Mutating a nanobody against an FMN-binding protein

The target was a pyridoxamine 5'-phosphate oxidase-related FMN-binding protein from Actinomycetes.

Target sequence: MTPEQARATFLSQPHAVLATADASGVPHLVPVVFAAIGDSLALVVDHKPKRSTDLKRLRNIAANPYVSLLAEHYDADWNALWWARADGTARVSPLTPEVLAAFRRKYPQHDAAPPAGPQVVVTVAKWSGWTAAARPAGGTGPA

Starting nanobody, numbered sequentially rather than by an antibody scheme: QVQLQESGGGLVQPGGSLRLSCAASGTLSKIYVLGWYRQAPGKERELVASISNKGYTYYAESVEGRFTISRDNVKNTLYLQMNSLKPEDTAMYYCRDNIRGSWGQGTQVTVSS

Co-folded model of the target and the binder:
């Protein structure tokens, strides 16, 4: 995939996996929902946790702002495999009306109770992706 | 290989509406991500909207709230409903299989008073 193709593929996915790491580089993975805000990605923290500031992902971002988000498709037909990844830096801030509106547009079927927790905004530095459907000539392609 | 063909472009006044269609020669529901792109004269082709096979969507900031992407798996067709059109929306519009990278031929949209 080209960077543009990876971005276009990623942005219409329902969810992704967020990768963070602590100051020592110990990794942490968690499923997330997201919405686009311009060229950035926004995540919202659920207000149900007792201590939203105690969440592992938020502690990791405070100590180490580098993050990745991965969307992928597994299929029994391996010619249908793909993934798309955003690599960038994250910042935690209070939830803004702009981010909330973006979430409501993407997930209109979701609850009447808005999230109250902080938002995470990812400034994307790099888009990457791969697809089995664009395999080089001379391979045993899907045809 | 799926072939894609756009239709529904034309000349419209500012504030008007158009609906673009993209017909696929194969099974559209097997295409995991579909997109609408546009290219104005002298500019690079840009993503306008995309839709996954599960119906989740993305819209470019410049068209948010005015354009709606949808798919009809019965008619095997991708749509772009364009409302409140502006002169800045004047471009050649393309549909794309974002996974395979294949393009339609394009349909012209011109917004002029």
């Amino acid at each position: 995939m080209t960077p543009e193709q990876a971005r276009a593929t990623f942005l219409s996915q329902p969810h992704a996996v967020l990768a963070t790491a602590d100051a020592s580089g110990v990794p942490h993975l968690v499923p997330v929902v997201f919405a686009a805000i311009g060229d950035s990605l926004a995540l919202v923290v659920d207000h149900k946790p007792k201590r939203s500031t105690d969440l592992k992902r938020l502690r990791n971002i405070a100590a180490n702002p580098y993050v990745s988000l991965l969307a992928e498709h597994y299929d029994a037909d391996w010619n249908a495999l793909w993934w798309a990844r955003a690599d960038g830096t994250a910042r935690v801030s209070p939830l803004t009306p702009e981010v909330l509106a973006a979430f409501r547009r993407k997930y209109p079927q979701h609850d009447a109770a808005p999230p109250a927790g902080p938002q995470v905004v990812v400034t994307v530095a790099k888009w990457s992706g791969w697809t089995a459907a664009a395999r080089p000539a001379g391979g045993t392609g899907p045809a | 290989q799926v072939q894609l063909q756009e239709s529904g472009g034309g000349l419209v006044q500012p504030g008007g509406s158009l609906r673009l269609s993209c017909a696929a020669s194969g099974t559209l529901s097997k295409i995991y991500v579909l997109g609408w792109y546009r290219q104005a004269p002298g500019k690079e082709r840009e993503l306008v909207a995309s839709i996954s096979n599960k119906g989740y969507t993305y819209y470019a900031e410049s068209v948010e709230g005015r354009f709606t992407i949808s798919r009809d798996n019965v008619k095997n067709t991708l749509y772009l409903q364009m409302n409140s059109l502006k002169p800045e929306d004047t471009a050649m519009y393309y549909c794309r299989d974002n996974i395979r990278g294949s393009w339609g031929q394009g349909t012209q949209v011109t917004v002029s008073s």

All structures and binding effects described here were predicted by computation, and none was measured.

1. Mutating Y to M at position 56, in CDR2, was predicted to be deleterious. The tyrosine had rested against target P14, K106 and Y107. Methionine exchanged Y107 for target S12, while binder S52 lost its hold on S12. The broad ring probably fitted this patch better than a flexible chain, and the starting design remained the parent.

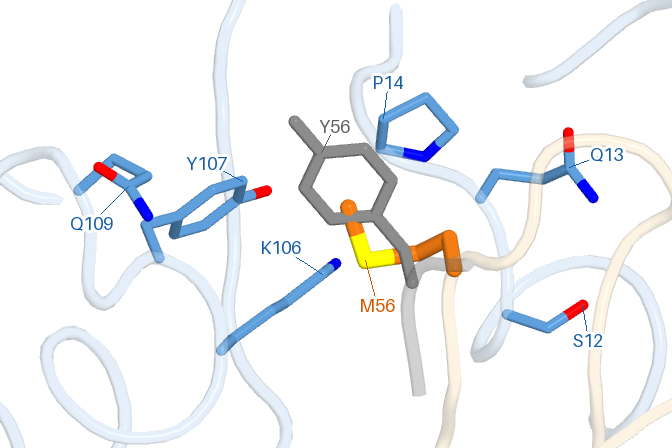
Y to M at position 56, with the old side chain gray, the new one orange, and target residues including P14, K106 and Y107 blue. Here and below, any dashes link polar atoms that lie close in one sampled model; the discussion ignores those that don't recur across predictions.

2. Mutating Y to G at position 32, in CDR1, was predicted to be beneficial. Glycine gave up hydrogen bonds to target H73 and D75. In CDR3, however, I99 traded packing against target T9 for a backbone hydrogen bond to target T131, and binder R100 reached target A133. Removing the ring may have let CDR3 settle differently. This candidate became the parent.

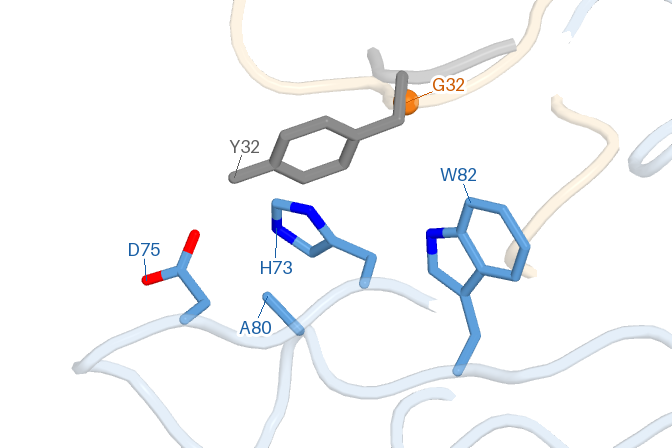
Y to G at position 32, with target H73, D75 and W82.

3. The next candidate combined V to S at position 33, N to D at position 98 and R to K at position 100, and was predicted to be beneficial. In CDR1, S33 still touched target T9. In CDR3, D98 added contact with target A8, and K100 left target A133 to hydrogen-bond with the backbone of target N79. Binder G32 and S52 gained backbone hydrogen bonds to target Q13 and S12, respectively, perhaps outweighing the lost bond to target T131. No single mutation could be credited, and all three were carried forward.

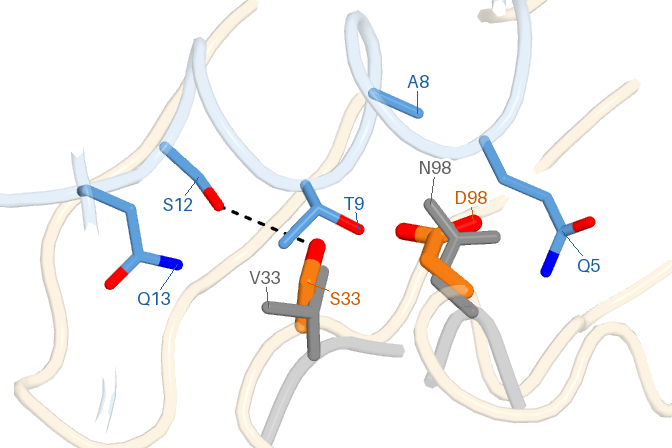
V to S at position 33 and N to D at position 98, with target Q5, A8 and T9.

4. Y to D at position 58, in CDR2, was predicted to be strongly deleterious. The tyrosine had hydrogen-bonded to target R7 and lain against target L11 and A36, whereas the mutant could not be placed reliably. Although its charge complements arginine, aspartate probably could not cover that nonpolar patch.

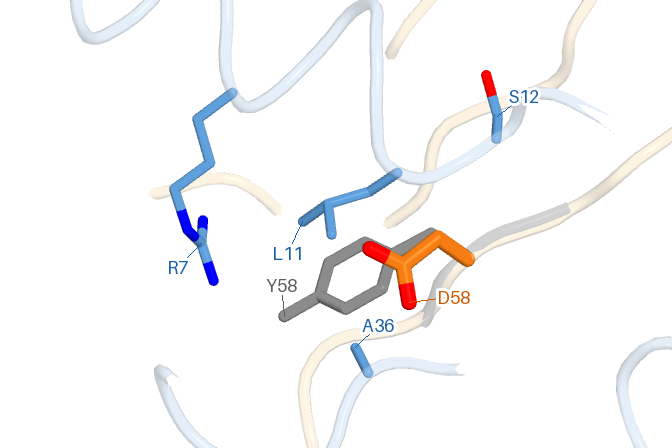
Y to D at position 58, overlaid on the parent's pose beside target R7, L11 and A36.

5. Together, T to N at position 57 and Y to Q at position 58 were predicted to be strongly deleterious. N57 lost the threonine's marginal contacts, and Q58 replaced the ring's interactions with a hydrogen bond to the backbone of target L11. Binder G32, S33 and L47 also lost contacts. New polar bonds, including one from binder K54 to target Q13, apparently did not compensate.

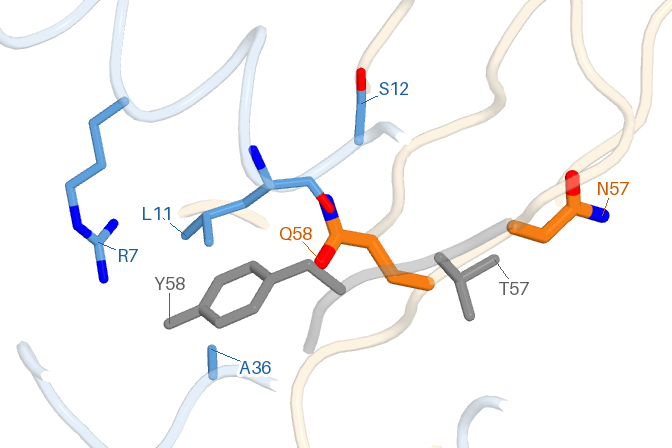
T to N at position 57 and Y to Q at position 58, with target R7, L11 and A36.

6. Pairing S to Y at position 50 with K to H at position 100 was predicted to be strongly deleterious. In the parent, S50 of CDR2 grazed target A8 and S12, and K100 bonded to target N79. No dependable complex emerged, so crowding by the new ring was only a possible explanation.

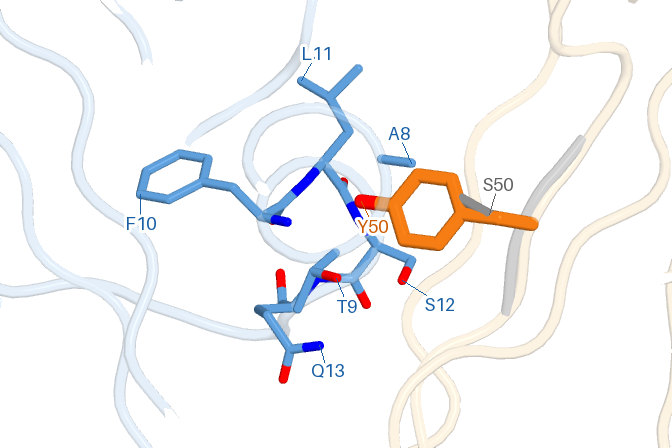
S to Y at position 50, overlaid on the parent's pose beside target A8 and S12.

7. A candidate with S to E at position 50, Y to K at position 58 and G to Y at position 101 was predicted to be strongly deleterious. It put charges where the parent met target A8 and L11, and bulk where glycine had brushed target Q5. Its placement was uncertain, and any of these changes could have contributed.

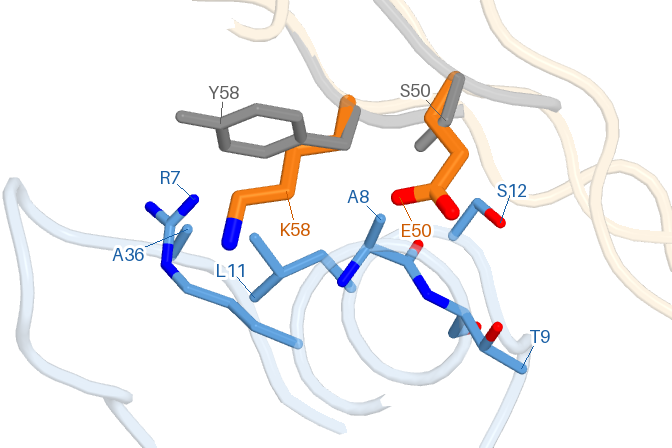
S to E at position 50 and Y to K at position 58, overlaid on the parent's pose beside target R7, A8 and L11.

8. S to L at position 33, Y to W at position 58 and G to S at position 101 were jointly predicted to be strongly deleterious. No reliable binding geometry was found. Tryptophan remained aromatic but may have been too large beside target L11 and A36, or leucine may have crowded target T9.

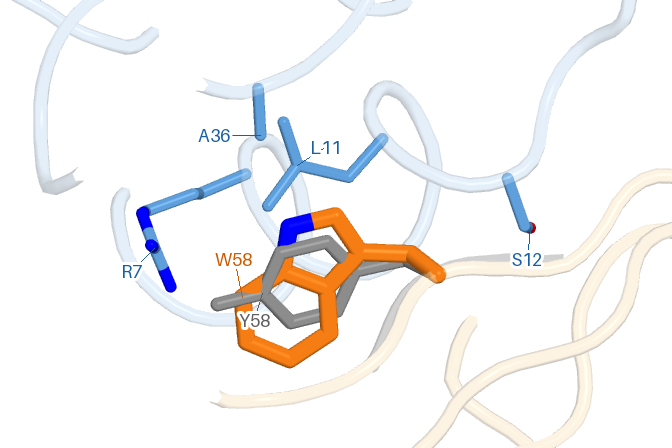
Y to W at position 58, overlaid on the parent's pose beside target R7, L11 and A36.

9. S to T at position 52, in CDR2, was predicted to be strongly deleterious. The serine had nestled against target S12 and Q13, hydrogen-bonding to S12 through both backbone and side chain. Threonine retains the hydroxyl, so its extra methyl group was the likely problem, although the mutant complex was too uncertain to show this.

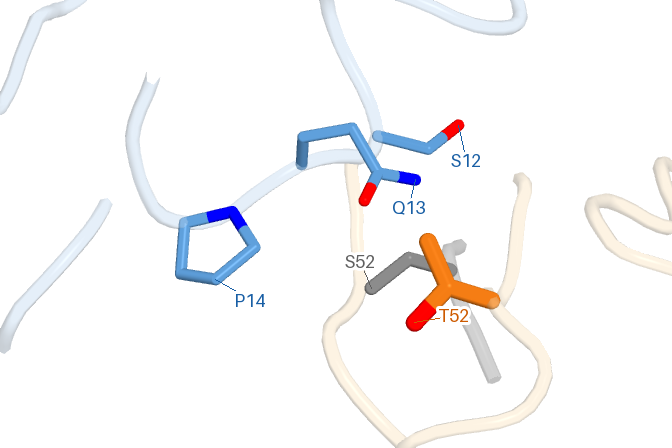
S to T at position 52, with target S12, Q13 and P14.

10. Combining S to R at position 33 with I to V at position 99 was predicted to be strongly deleterious. Both parent residues had touched target T9, and I99 also lay against target W82. The candidate had no trustworthy placement. Arginine may have overfilled its site, or the shorter valine may have weakened nonpolar packing.

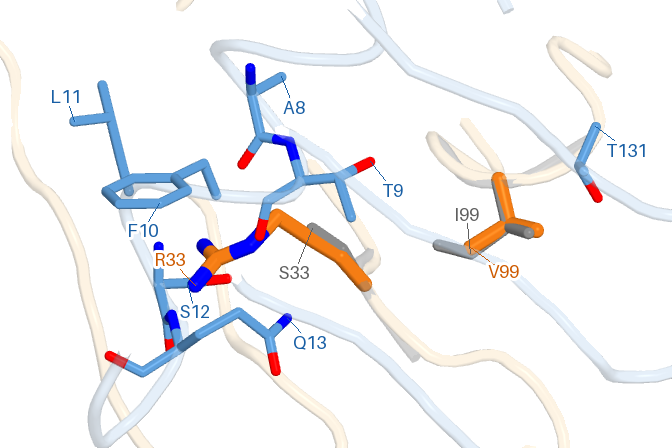
S to R at position 33 and I to V at position 99, overlaid on the parent's pose beside target T9 and T131.

11. S to R at position 50 with Y to S at position 58 was predicted to be strongly deleterious. The pair put a long, charged chain near target A8 and removed the ring covering target L11 and A36. Either change might explain why the binding geometry went unresolved.

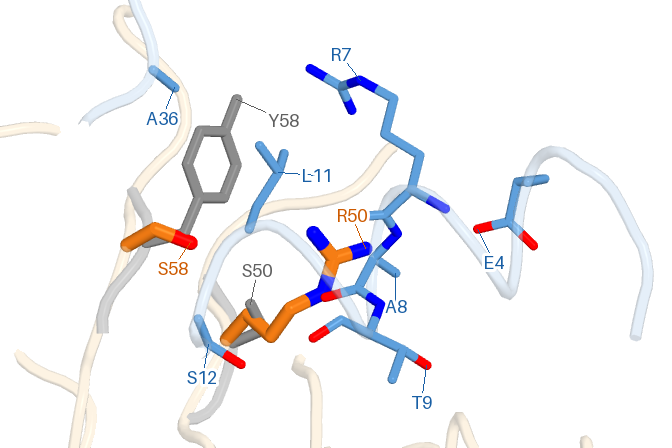
S to R at position 50 and Y to S at position 58, overlaid on the parent's pose beside target R7, A8 and L11.

12. Changing Y to E at position 56 was predicted to be strongly deleterious. Packing against target P14, K106 and Y107 disappeared, and the nanobody adopted a different pose, with E56 near the like-charged target E98. As with methionine, losing the ring probably mattered, and repulsion may have added to the cost.

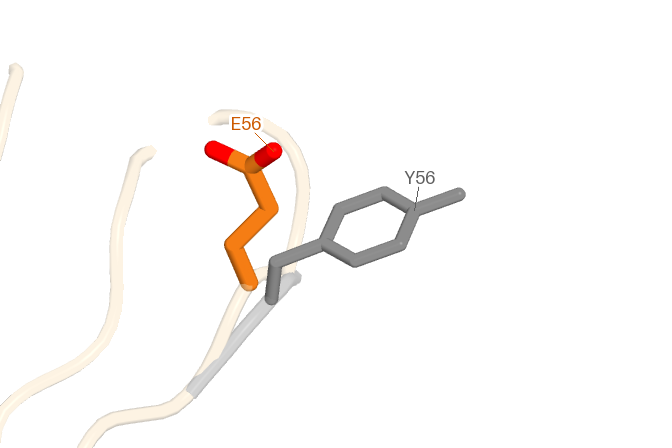
Y to E at position 56, with the parent overlaid on the candidate's pose.

13. The pair T to E at position 57 and Y to M at position 58 was predicted to be strongly deleterious. The complex could not be modelled with confidence. Methionine is nonpolar but lacks the ring and hydroxyl that had suited target L11, A36 and R7. The new charge at position 57 could also have contributed.

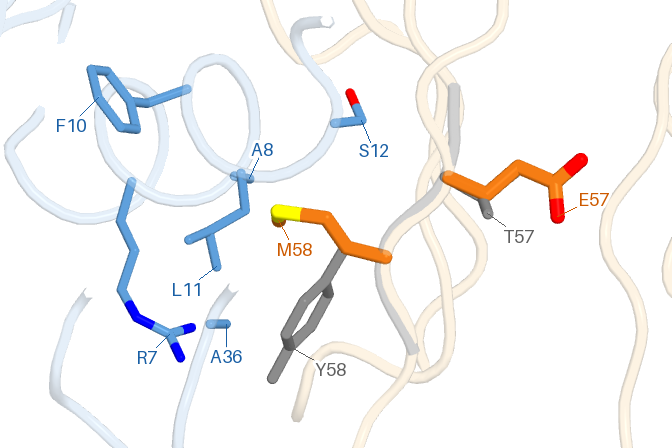
T to E at position 57 and Y to M at position 58, overlaid on the parent's pose beside target R7, L11 and A36.

14. D to N at position 98 with G to S at position 101 was predicted to be beneficial. The restored N98 kept its backbone hydrogen bond to target Q5 but left target A8, and S101, like glycine, only brushed Q5. Binder R96 regained contact with Q5, and binder I99 its backbone bond to target T131. CDR3 may have been better seated, though the two mutations' effects could not be separated. This candidate became the parent.

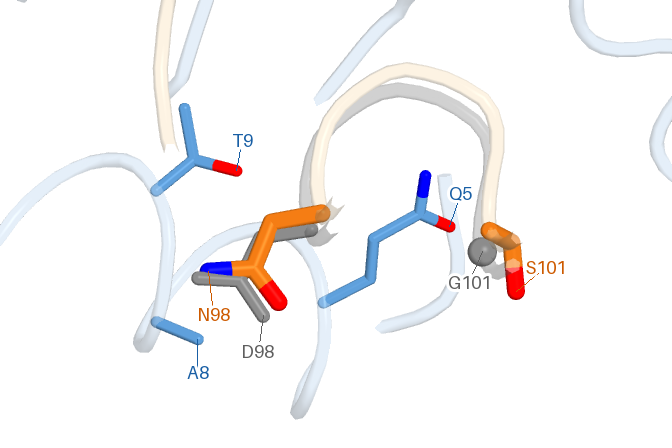
D to N at position 98 and G to S at position 101, with target Q5, A8 and T9.

15. On the new parent, S to T at position 52 was predicted to be strongly deleterious. Threonine still touched target S12 but lost the serine's hydrogen bonds. Binder G32, S50 and K54 also lost interactions with target Q13, A8 and P14, respectively, suggesting that an added methyl group could disturb the whole neighborhood.

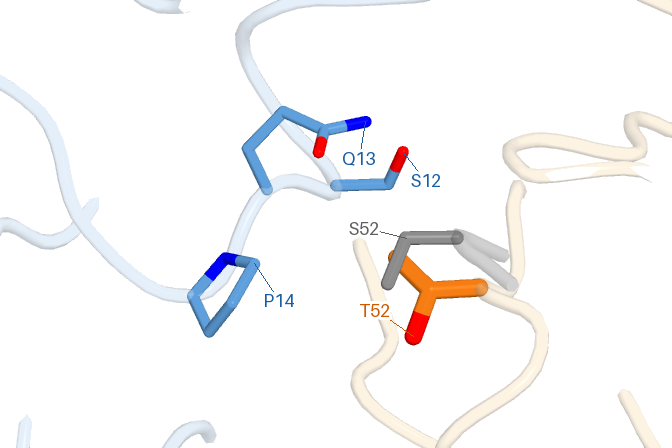
S to T at position 52, beside target S12, Q13 and P14.

16. S to F at position 33 and I to T at position 99 were together predicted to be strongly deleterious. No convincing complex was obtained. Phenylalanine may have crowded target T9, while threonine offered less nonpolar surface to target W82.

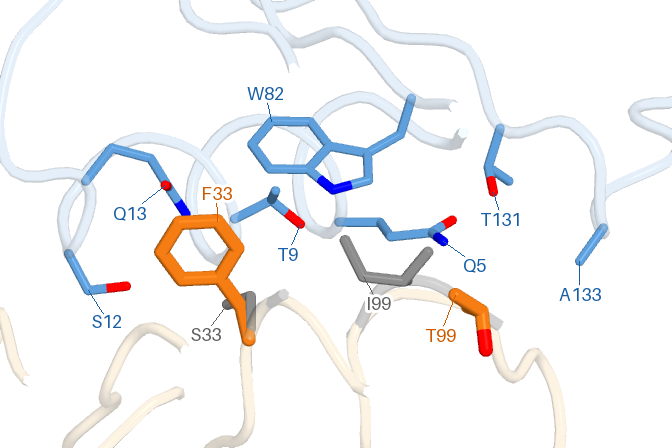
S to F at position 33 and I to T at position 99, overlaid on the parent's pose beside target T9 and W82.

17. Combining N to F at position 98 with I to D at position 99 was predicted to be strongly deleterious. Both parent residues had bonded to target Q5 through their backbones. The mutant's placement was doubtful, but aspartate would be a poor substitute for isoleucine against target W82, and phenylalanine might have distorted the loop.

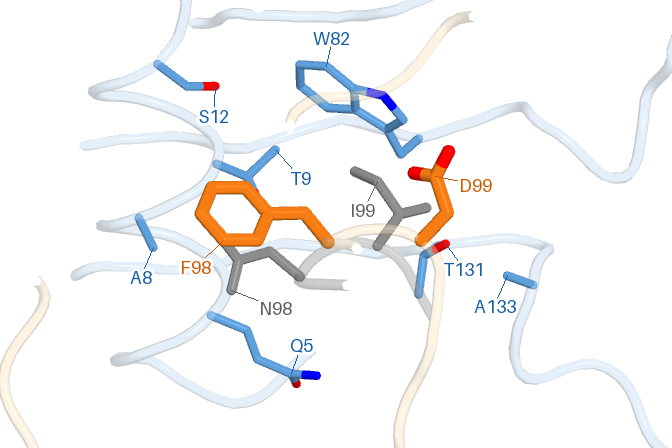
N to F at position 98 and I to D at position 99, with target Q5, T9 and W82.

Candidate 14 was the best overall and was predicted to be far better than the start. It carried Y to G at position 32, V to S at position 33, R to K at position 100 and G to S at position 101.

Final nanobody: QVQLQESGGGLVQPGGSLRLSCAASGTLSKIGSLGWYRQAPGKERELVASISNKGYTYYAESVEGRFTISRDNVKNTLYLQMNSLKPEDTAMYYCRDNIKSSWGQGTQVTVSS

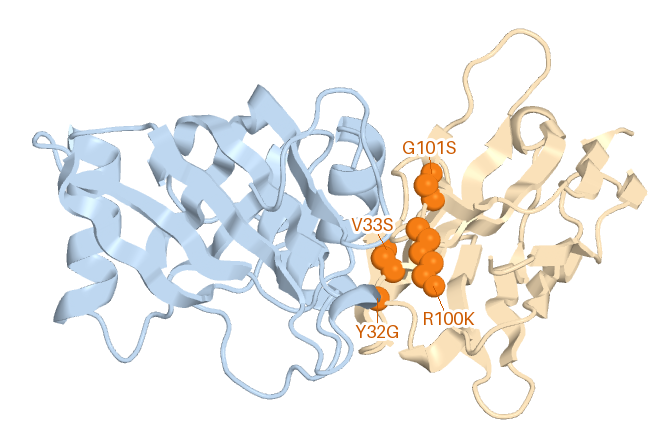
The final complex, with the target pale blue, the nanobody pale orange and side chains that differ from the start as orange spheres.

The predictions favored a binder that fitted closely along the target's N-terminal helix and the following S12 to P14 loop. In CDR2, they favored tyrosine at position 56 against target P14 and Y107, tyrosine at position 58 against target R7, L11 and A36, and serine at position 52 for hydrogen bonds to target S12. In CDR1, glycine was preferred to tyrosine at position 32, despite the hydrogen bonds given up. Single mutations supported each of these preferences.

Less certainly, because the evidence came from combined mutations, the predictions favored small residues at binder positions 33 and 50, and isoleucine at position 99 against target T9 and W82. Salt bridges from binder R96 to target E4 and from binder E64 to target R105 also featured in the modelled interface, but were never varied. The changes to avoid, by these predictions, were replacing either CDR2 tyrosine, enlarging position 52 even slightly, and probably adding bulk at positions 33 and 50 or making position 99 smaller or polar.